# Reading a nanobody interface with an AlpA family regulator

The target is an AlpA family transcriptional regulator from Gammaproteobacteria.

Target sequence: MRELRDDSLIDMKFMIEDAGYTAKYFYSQINAGKLPKPIKLGRTSRWMYADYQNWKRSFLSPLKNAS

Starting nanobody, numbered sequentially along its chain: QVQLQESGGGLVQPGGSLRLSCAASGFISSRSDMIWVRQAPGEGREWVSSISWGTGTTYYADSVKGRFTIARDNVKNTLYLLMDSLKSDDTAVYYCARFAFSRGDGPRPDISWGQGTQVTVSS

Backbone model:
């Protein structure tokens, strides 16, 4: 069993395999501000696992934050 | 199709503890997230906690961190929410949900909801 933590870095391939969307779709989500911009590591792009999981939770709309 | 049934709700005093269960019938893939949300009277749904079914990674809303624990039992196909240090504003109907992306005609969010279990925190 692989252990992923909130600060684990994932790549585009991980998100495509998990959600079944295309890279183009995920970039449209970034452009729309729904998914945070990637962390650039040289030529590669990475996302925090927590940010990806937050993006998935946005489909539970409406969600209410009690602050 | 997965069917979800919550149980374990009830009346409890402030500071008390309660364990909710969500029994699943049907297959829960390793790609699923299992989720607790709650809804107080006259309010929208509030996300409480999530667990990735495949990895066991847990997430909590700030309002419940340190008080609630989400857990799974893959053998019994059951999701739990252990609630400690309960407060009156935790009073709500608690729902479990299974979230996954559909693979059929393109990916879509696929969310299955339980019927809910009432938790009432009152002196």

All structures and outcomes below are computed predictions, and none has been checked by experiment.

## The binder's CDR2 and CDR3 loops

What does G54E/F101P do to target engagement?

Result: Engagement is predicted to weaken. The mutations add an acid to CDR2 and replace an aromatic ring in CDR3 with proline. Neither this design nor its parent sequence, the starting nanobody, docks convincingly, so contacts cannot explain the drop.

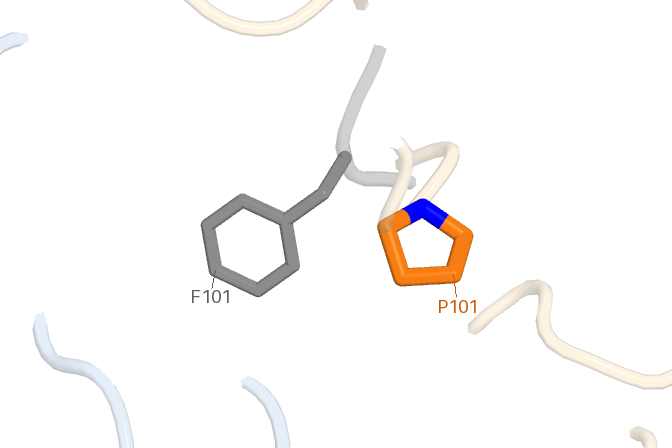
F101P, with the old binder laid onto the new pose, the old side chain gray and the new one orange; target residues, blue in close-ups, are too distant to draw here. Each close-up shows one of several predicted models, with close polar atoms joined by dashes; the description keeps to bonds found in a majority of the models.

Does I111V reduce how well the binder holds onto the target?

Result: Yes, the predicted hold is reduced. Valine shortens this CDR3 side chain by one carbon, but with no reliable pose, what either residue touches is unknown.

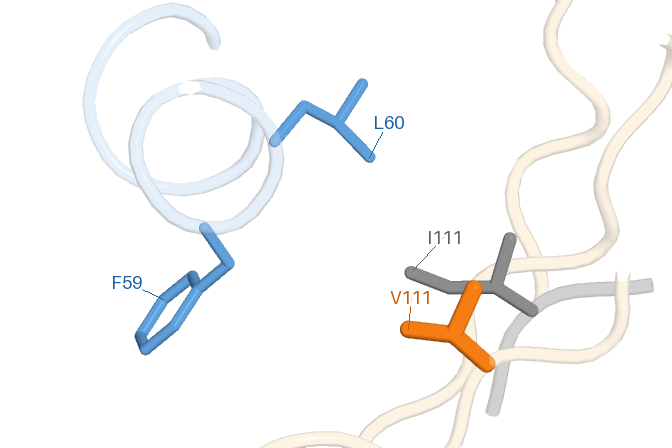
I111V with target Phe59 and Leu60.

Would R108Y make a stronger or weaker binder?

Result: Weaker, by prediction. An aromatic ring replaces a positive charge in CDR3, and the binder's placement remains too uncertain to suggest a reason.

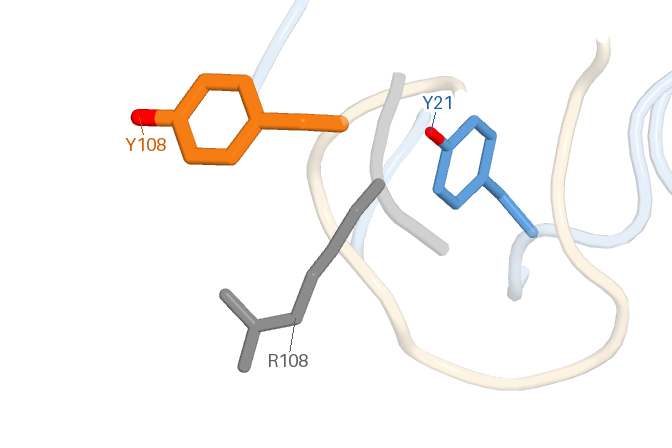
R108Y with target Tyr21, the old binder laid onto the new pose.

Is the P109V design predicted to be the better binder?

Result: No, it is predicted to be worse. Removing proline may loosen CDR3, though there is still no dependable pose to support that idea.

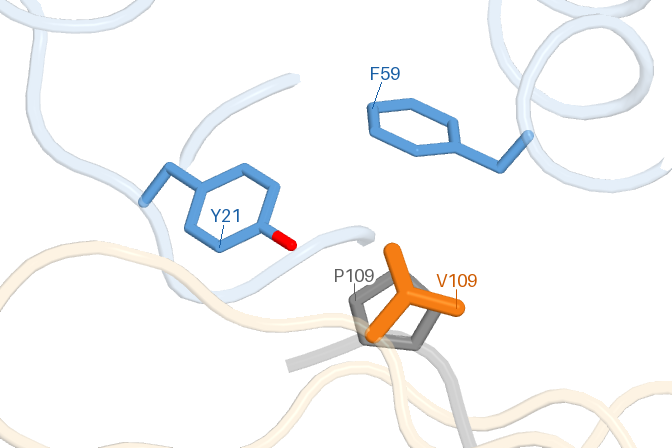
P109V with target Tyr21 and Phe59.

How does P107Q affect complex formation?

Result: Complex formation is predicted to be favoured, and this design becomes the parent sequence. The binder now takes a defined pose, in which the backbone of its Gln107 hydrogen bonds to target Tyr21. Since that bond does not use the glutamine side chain, the benefit may come from how CDR3 settles in this particular sequence.

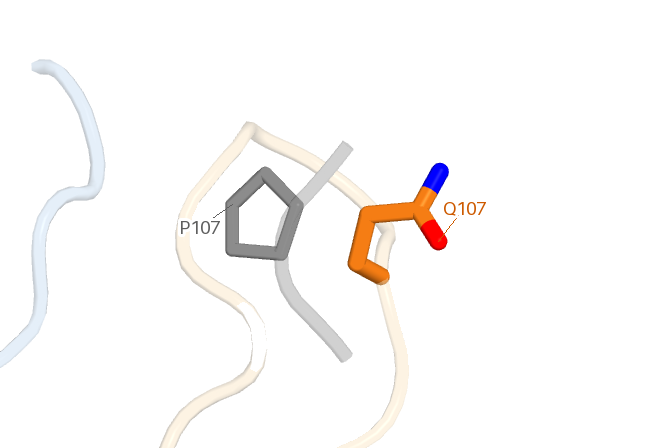
P107Q, the old binder laid onto the new pose, with no target residue near enough to draw.

How does S52K/R103G compare with the parent sequence?

Result: It is predicted to do better, and both mutations are carried forward. In CDR2, Ser52 has no lasting contact, whereas Lys52 forms a salt bridge with target Asp18 and a hydrogen bond to its backbone, despite sitting near the like charge of target Lys56. In CDR3, Arg103 and Gly103 each only graze the target.

Binder Arg31 also exchanges a hydrogen bond to target Asp18 for packing against Ala19 and Gly20, and binder Phe99 loses contact with target Lys56 and Phe59. The salt bridge is a plausible source of the gain, but the two mutations cannot be credited separately.

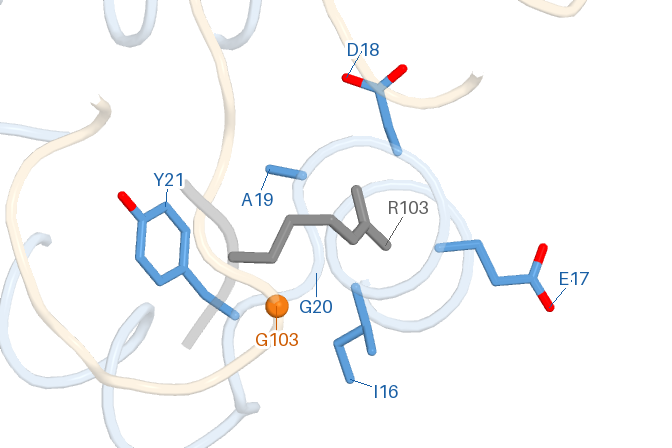
R103G with the target stretch from Ile16 to Tyr21.

## Around target Phe59 and Leu60

What is the consequence of I35N for target engagement?

Result: Much weaker engagement is predicted. Both the old and new CDR1 side chains rest against target Leu60, but a polar amide is probably a poor partner for that hydrocarbon surface. Binder Tyr59 also gives up its contacts with target Asp6 and hydrogen bonds to target Tyr49.

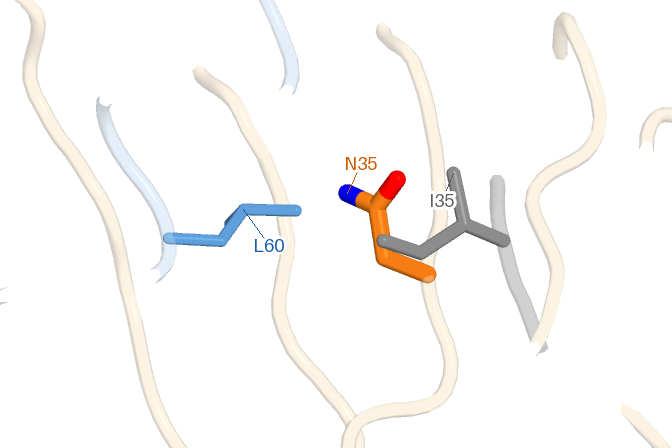
I35N with target Leu60.

Does I111F loosen the binder's hold?

Result: Yes, the predicted hold is far weaker. Binder Ile111 lies against target Phe59 and Leu60, while the phenylalanine design has no reliable pose at all. The ring may be too bulky for this spot, even though it is hydrophobic.

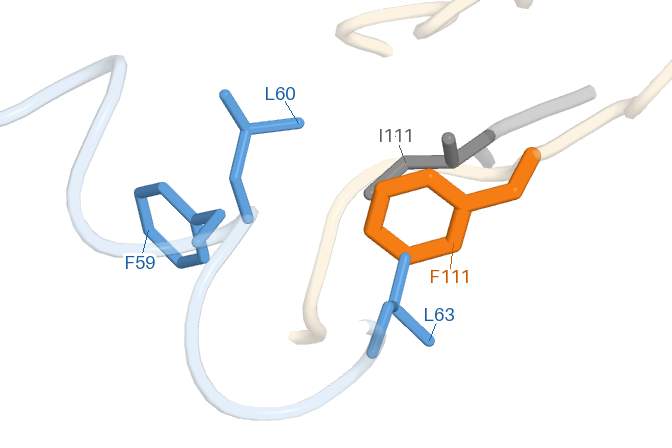
I111F with target Phe59, Leu60 and Leu63.

Would you call F99Y/G104A a stronger or weaker binder?

Result: Neither; it is predicted to be comparable, and the parent sequence stays. Binder Tyr99 keeps the phenylalanine's contact with target Leu60, adds Lys56 and Phe59, and hydrogen bonds to the Lys56 backbone. Further along CDR3, Ala104 loses glycine's backbone hydrogen bond with target Gly20, while binder Asp105 picks up target Thr22 and Tyr25. The gains and losses may cancel.

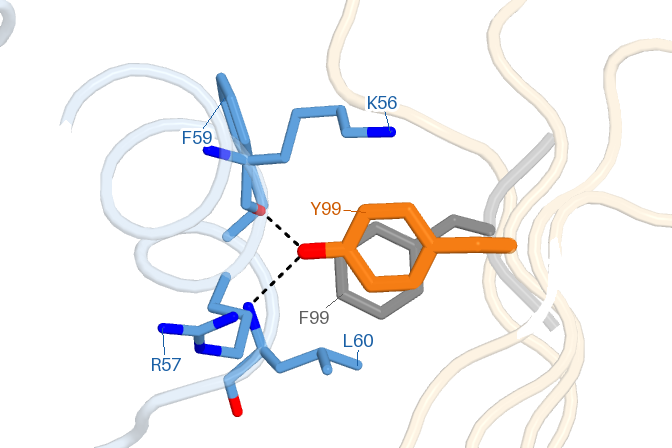
F99Y with target Lys56, Arg57, Phe59 and Leu60.

Is F99L predicted to give the better binder?

Result: Yes, it is predicted to be far better, and Leu99 joins the parent sequence. Both side chains at this CDR3 position touch target Leu60, and the only other change is that binder Ile111 stops touching it. The contacts do not explain so large a gain. One possibility is that the smaller, more flexible leucine fits here more easily than an aromatic ring.

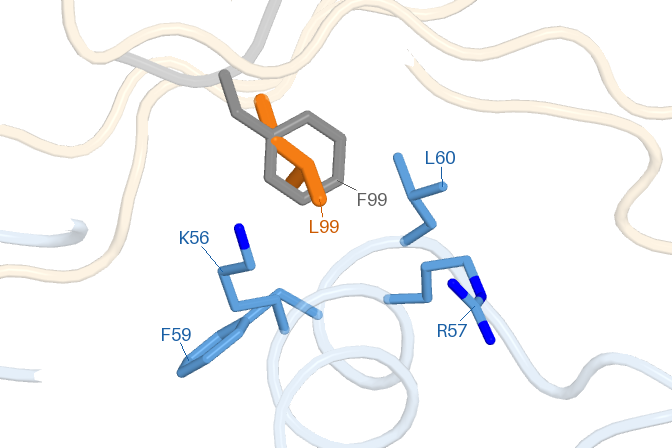
F99L with target Lys56, Arg57, Phe59 and Leu60.

How does I111L measure up against the parent sequence?

Result: It is predicted to match it and is not kept. Binder residue 111 shifts from target Phe59 to Leu60, while binder Leu99 gains contact with Phe59. Both target residues stay covered by aliphatic side chains, which may be why the swap matters little.

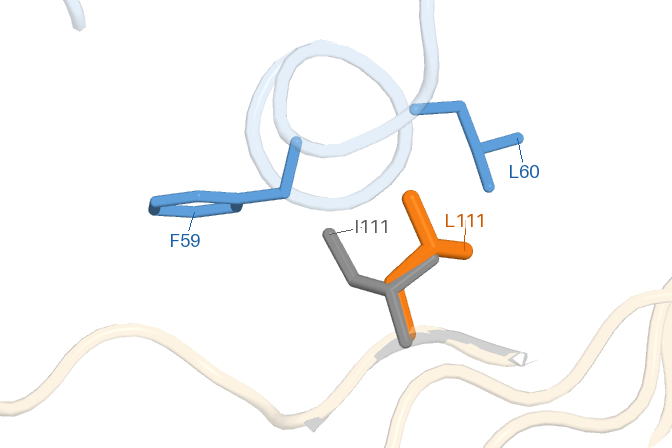
I111L with target Phe59 and Leu60.

## Around target Asp18, Gly20 and Lys56

What happens to complex formation with D33E/G103K?

Result: It is predicted to be disfavoured. In CDR1, Glu33 keeps the aspartate's salt bridge with target Lys56, but the longer acid also comes close to the negative charge of target Asp18. In CDR3, Lys103 loses glycine's backbone hydrogen bond with target Ala19, and binder Gly104 loses its own with target Gly20. Repulsion, a disturbed loop or both could be responsible.

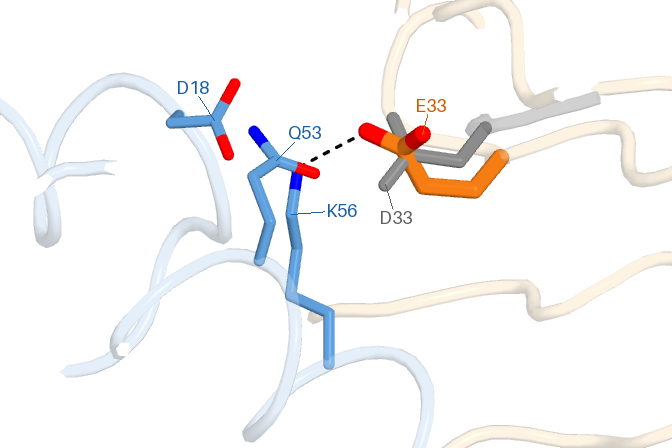
D33E with target Asp18, Gln53 and Lys56.

Does D33Y weaken the binder's grip on the target?

Result: Yes, the predicted grip falls sharply. Binder Tyr33 hydrogen bonds to target Asp18 and Lys56, but the salt bridge with Lys56 is gone, as is binder Arg31's packing against Asp18. The site seems to prefer a compact negative charge to a large neutral ring.

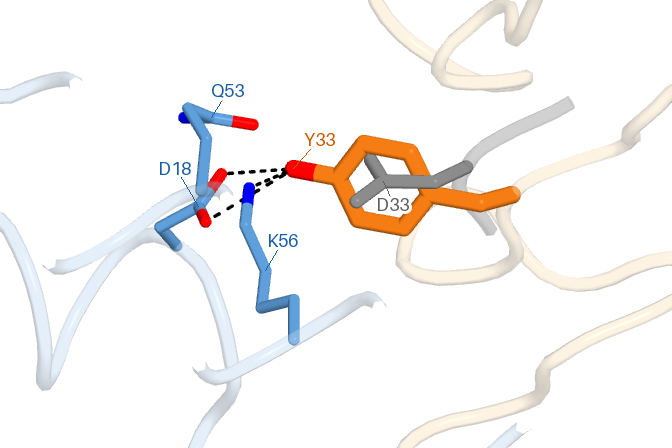
D33Y with target Asp18, Gln53 and Lys56.

Would G104S leave the binder stronger or weaker?

Result: Neither; the prediction is about the same, so Gly104 stays. Serine gives up the backbone hydrogen bond with target Gly20 and only brushes Tyr21. As in the design containing Ala104, binder Asp105 gains contacts with target Thr22 and Tyr25, which may compensate.

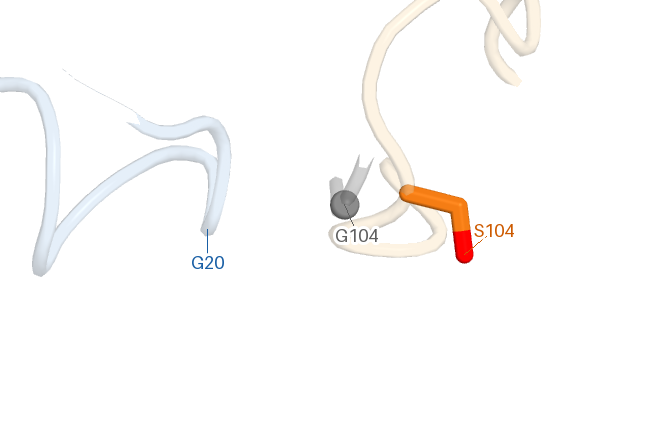
G104S with target Gly20.

## Around target Tyr21 and its neighbours

Is the Q107P design predicted to be the better binder here?

Result: Yes, it is predicted to be better, and proline returns to the parent sequence. Either residue hydrogen bonds to target Tyr21 through its backbone. With proline, the backbones of binder Ser102 and Gly104 gain bonds to target Tyr21 and Thr22, respectively. Binder Leu99 also reaches target Lys56, while binder Phe101 leaves target Phe59.

Glutamine is preferred at position 107 in the starting sequence, but three other positions have since changed. The value of proline's rigidity probably depends on those surroundings.

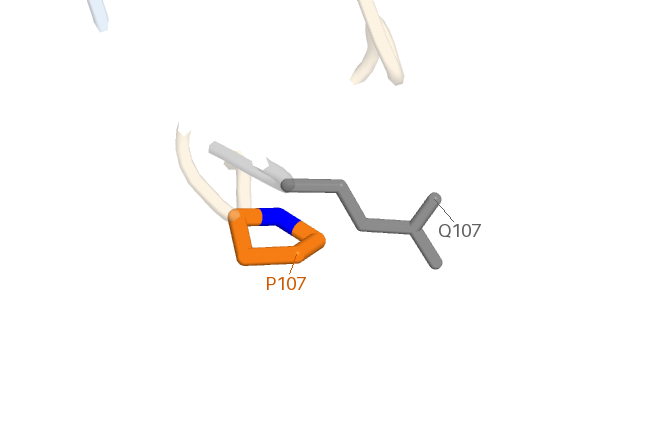
Q107P, with no target residue near enough to draw.

What effect does P109F have on complex formation?

Result: Complex formation is predicted to be strongly disfavoured. Both proline and phenylalanine at this CDR3 position meet target Phe59. Some contacts appear elsewhere, but binder Val37 loses target Leu63, binder Leu99 loses target Leu60, and binder Ser102 loses its bond to target Tyr21. Proline may maintain a loop shape that supports those interactions.

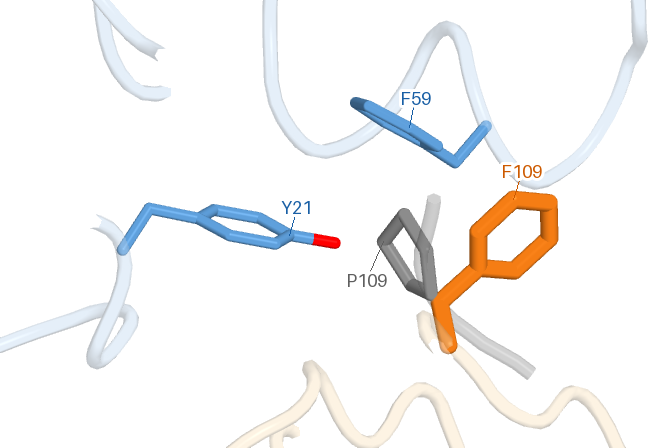
P109F with target Tyr21 and Phe59.

How does F101L fare against the parent sequence?

Result: It is predicted to underperform. Leucine touches the same target residues as phenylalanine at this CDR3 position: Ala19, Tyr21 and Lys56. However, binder Leu99 loses target Leu60, and binder Gly104 loses a hydrogen bond to target Thr22. A broad aromatic ring probably fills this space better and helps position its neighbours.

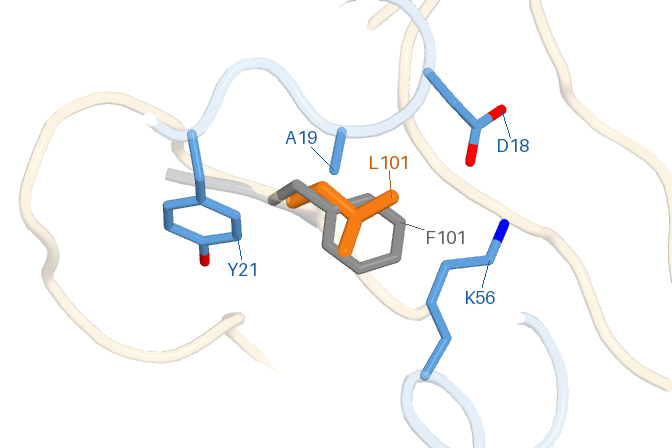
F101L with target Asp18, Ala19, Tyr21 and Lys56.

What does F101I/G104M mean for target engagement?

Result: Engagement is predicted to be far weaker. In the parent sequence, binder Phe101 sits against target Ala19, Tyr21 and Lys56, and binder Gly104 makes backbone hydrogen bonds with target Gly20 and Thr22. The new design cannot be placed reliably. Losing the ring or crowding the glycine position could each contribute.

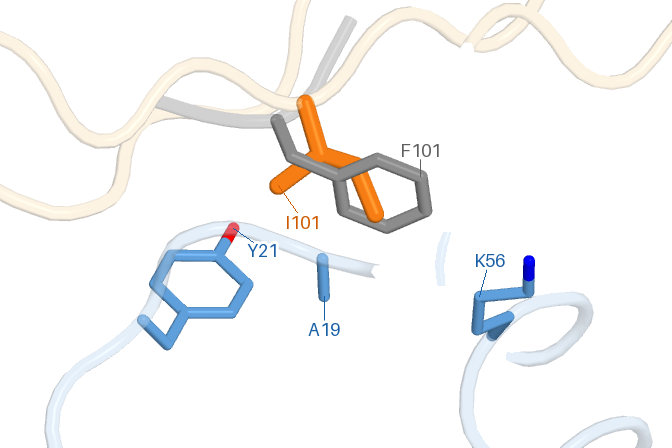
F101I with target Ala19, Tyr21 and Lys56.

Does K52R/G106D reduce the binder's hold on the target?

Result: Yes, the predicted hold is reduced. Binder Arg52 keeps lysine's salt bridge and hydrogen bond with target Asp18, and binder Asp106, like the glycine it replaces, hardly meets the target. Nearby in CDR3, Ser102 and Gly104 lose backbone hydrogen bonds to target Tyr21 and Thr22. A change in loop shape is a reasonable guess, but neither mutation is tested alone.

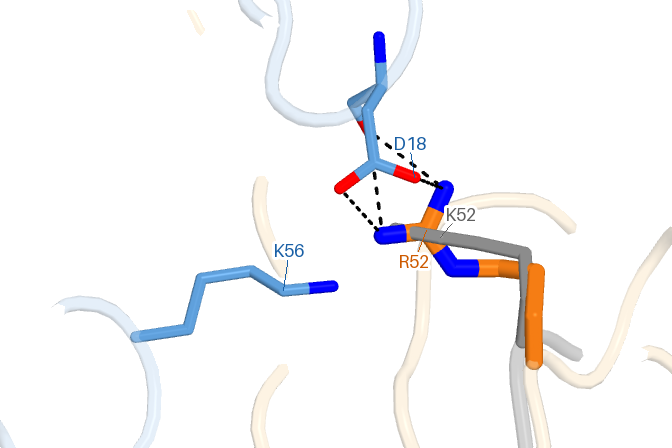
K52R with target Asp18 and Lys56.

## The whole interface

The best design carries S52K/F99L/R103G, with position 107 back at its original proline. It is predicted to be far better than the starting nanobody, and its interface is modelled with confidence.

Final sequence: QVQLQESGGGLVQPGGSLRLSCAASGFISSRSDMIWVRQAPGEGREWVSSIKWGTGTTYYADSVKGRFTIARDNVKNTLYLLMDSLKSDDTAVYYCARLAFSGGDGPRPDISWGQGTQVTVSS

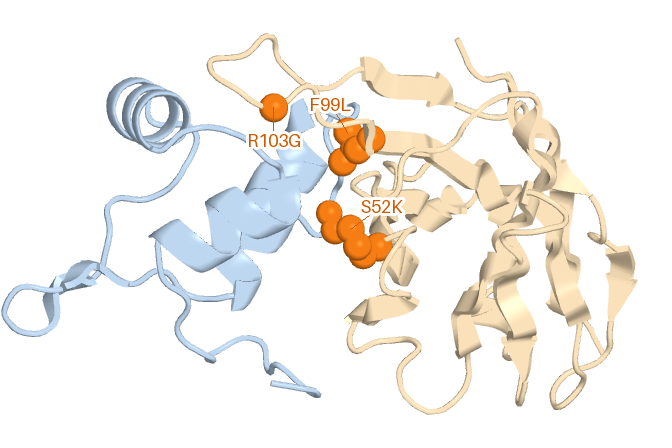
The final complex, with the target pale blue, the binder pale orange and side chains that differ from the start shown as orange spheres.

What does this target want from a binder? Around target Phe59 and Leu60, the predictions favour moderately sized nonpolar side chains: binder Ile35, Leu99, Pro109, and isoleucine or leucine at 111. They disfavour a polar amide at 35 and aromatic rings at 99, 109 and 111. The framework extends this surface, with binder Trp113 against target Leu60 and binder Val37 against target Leu63.

At target Asp18 and Lys56, the predictions favour complementary charges, supplied by binder Lys52 and Asp33. Tyrosine at 33 is costly. Glutamate at 33 and arginine at 52 appear only in double mutants, both predicted to be worse.

Along target Ala19 to Thr22, they favour an aromatic ring at binder position 101 and a CDR3 backbone able to form hydrogen bonds. The best design achieves this with glycines at 103, 104 and 106 and, in this context, proline at 107. Small replacements at 104 are tolerated where tried, but designs that put larger residues at these glycines, each alongside a second mutation, are all predicted to lose ground.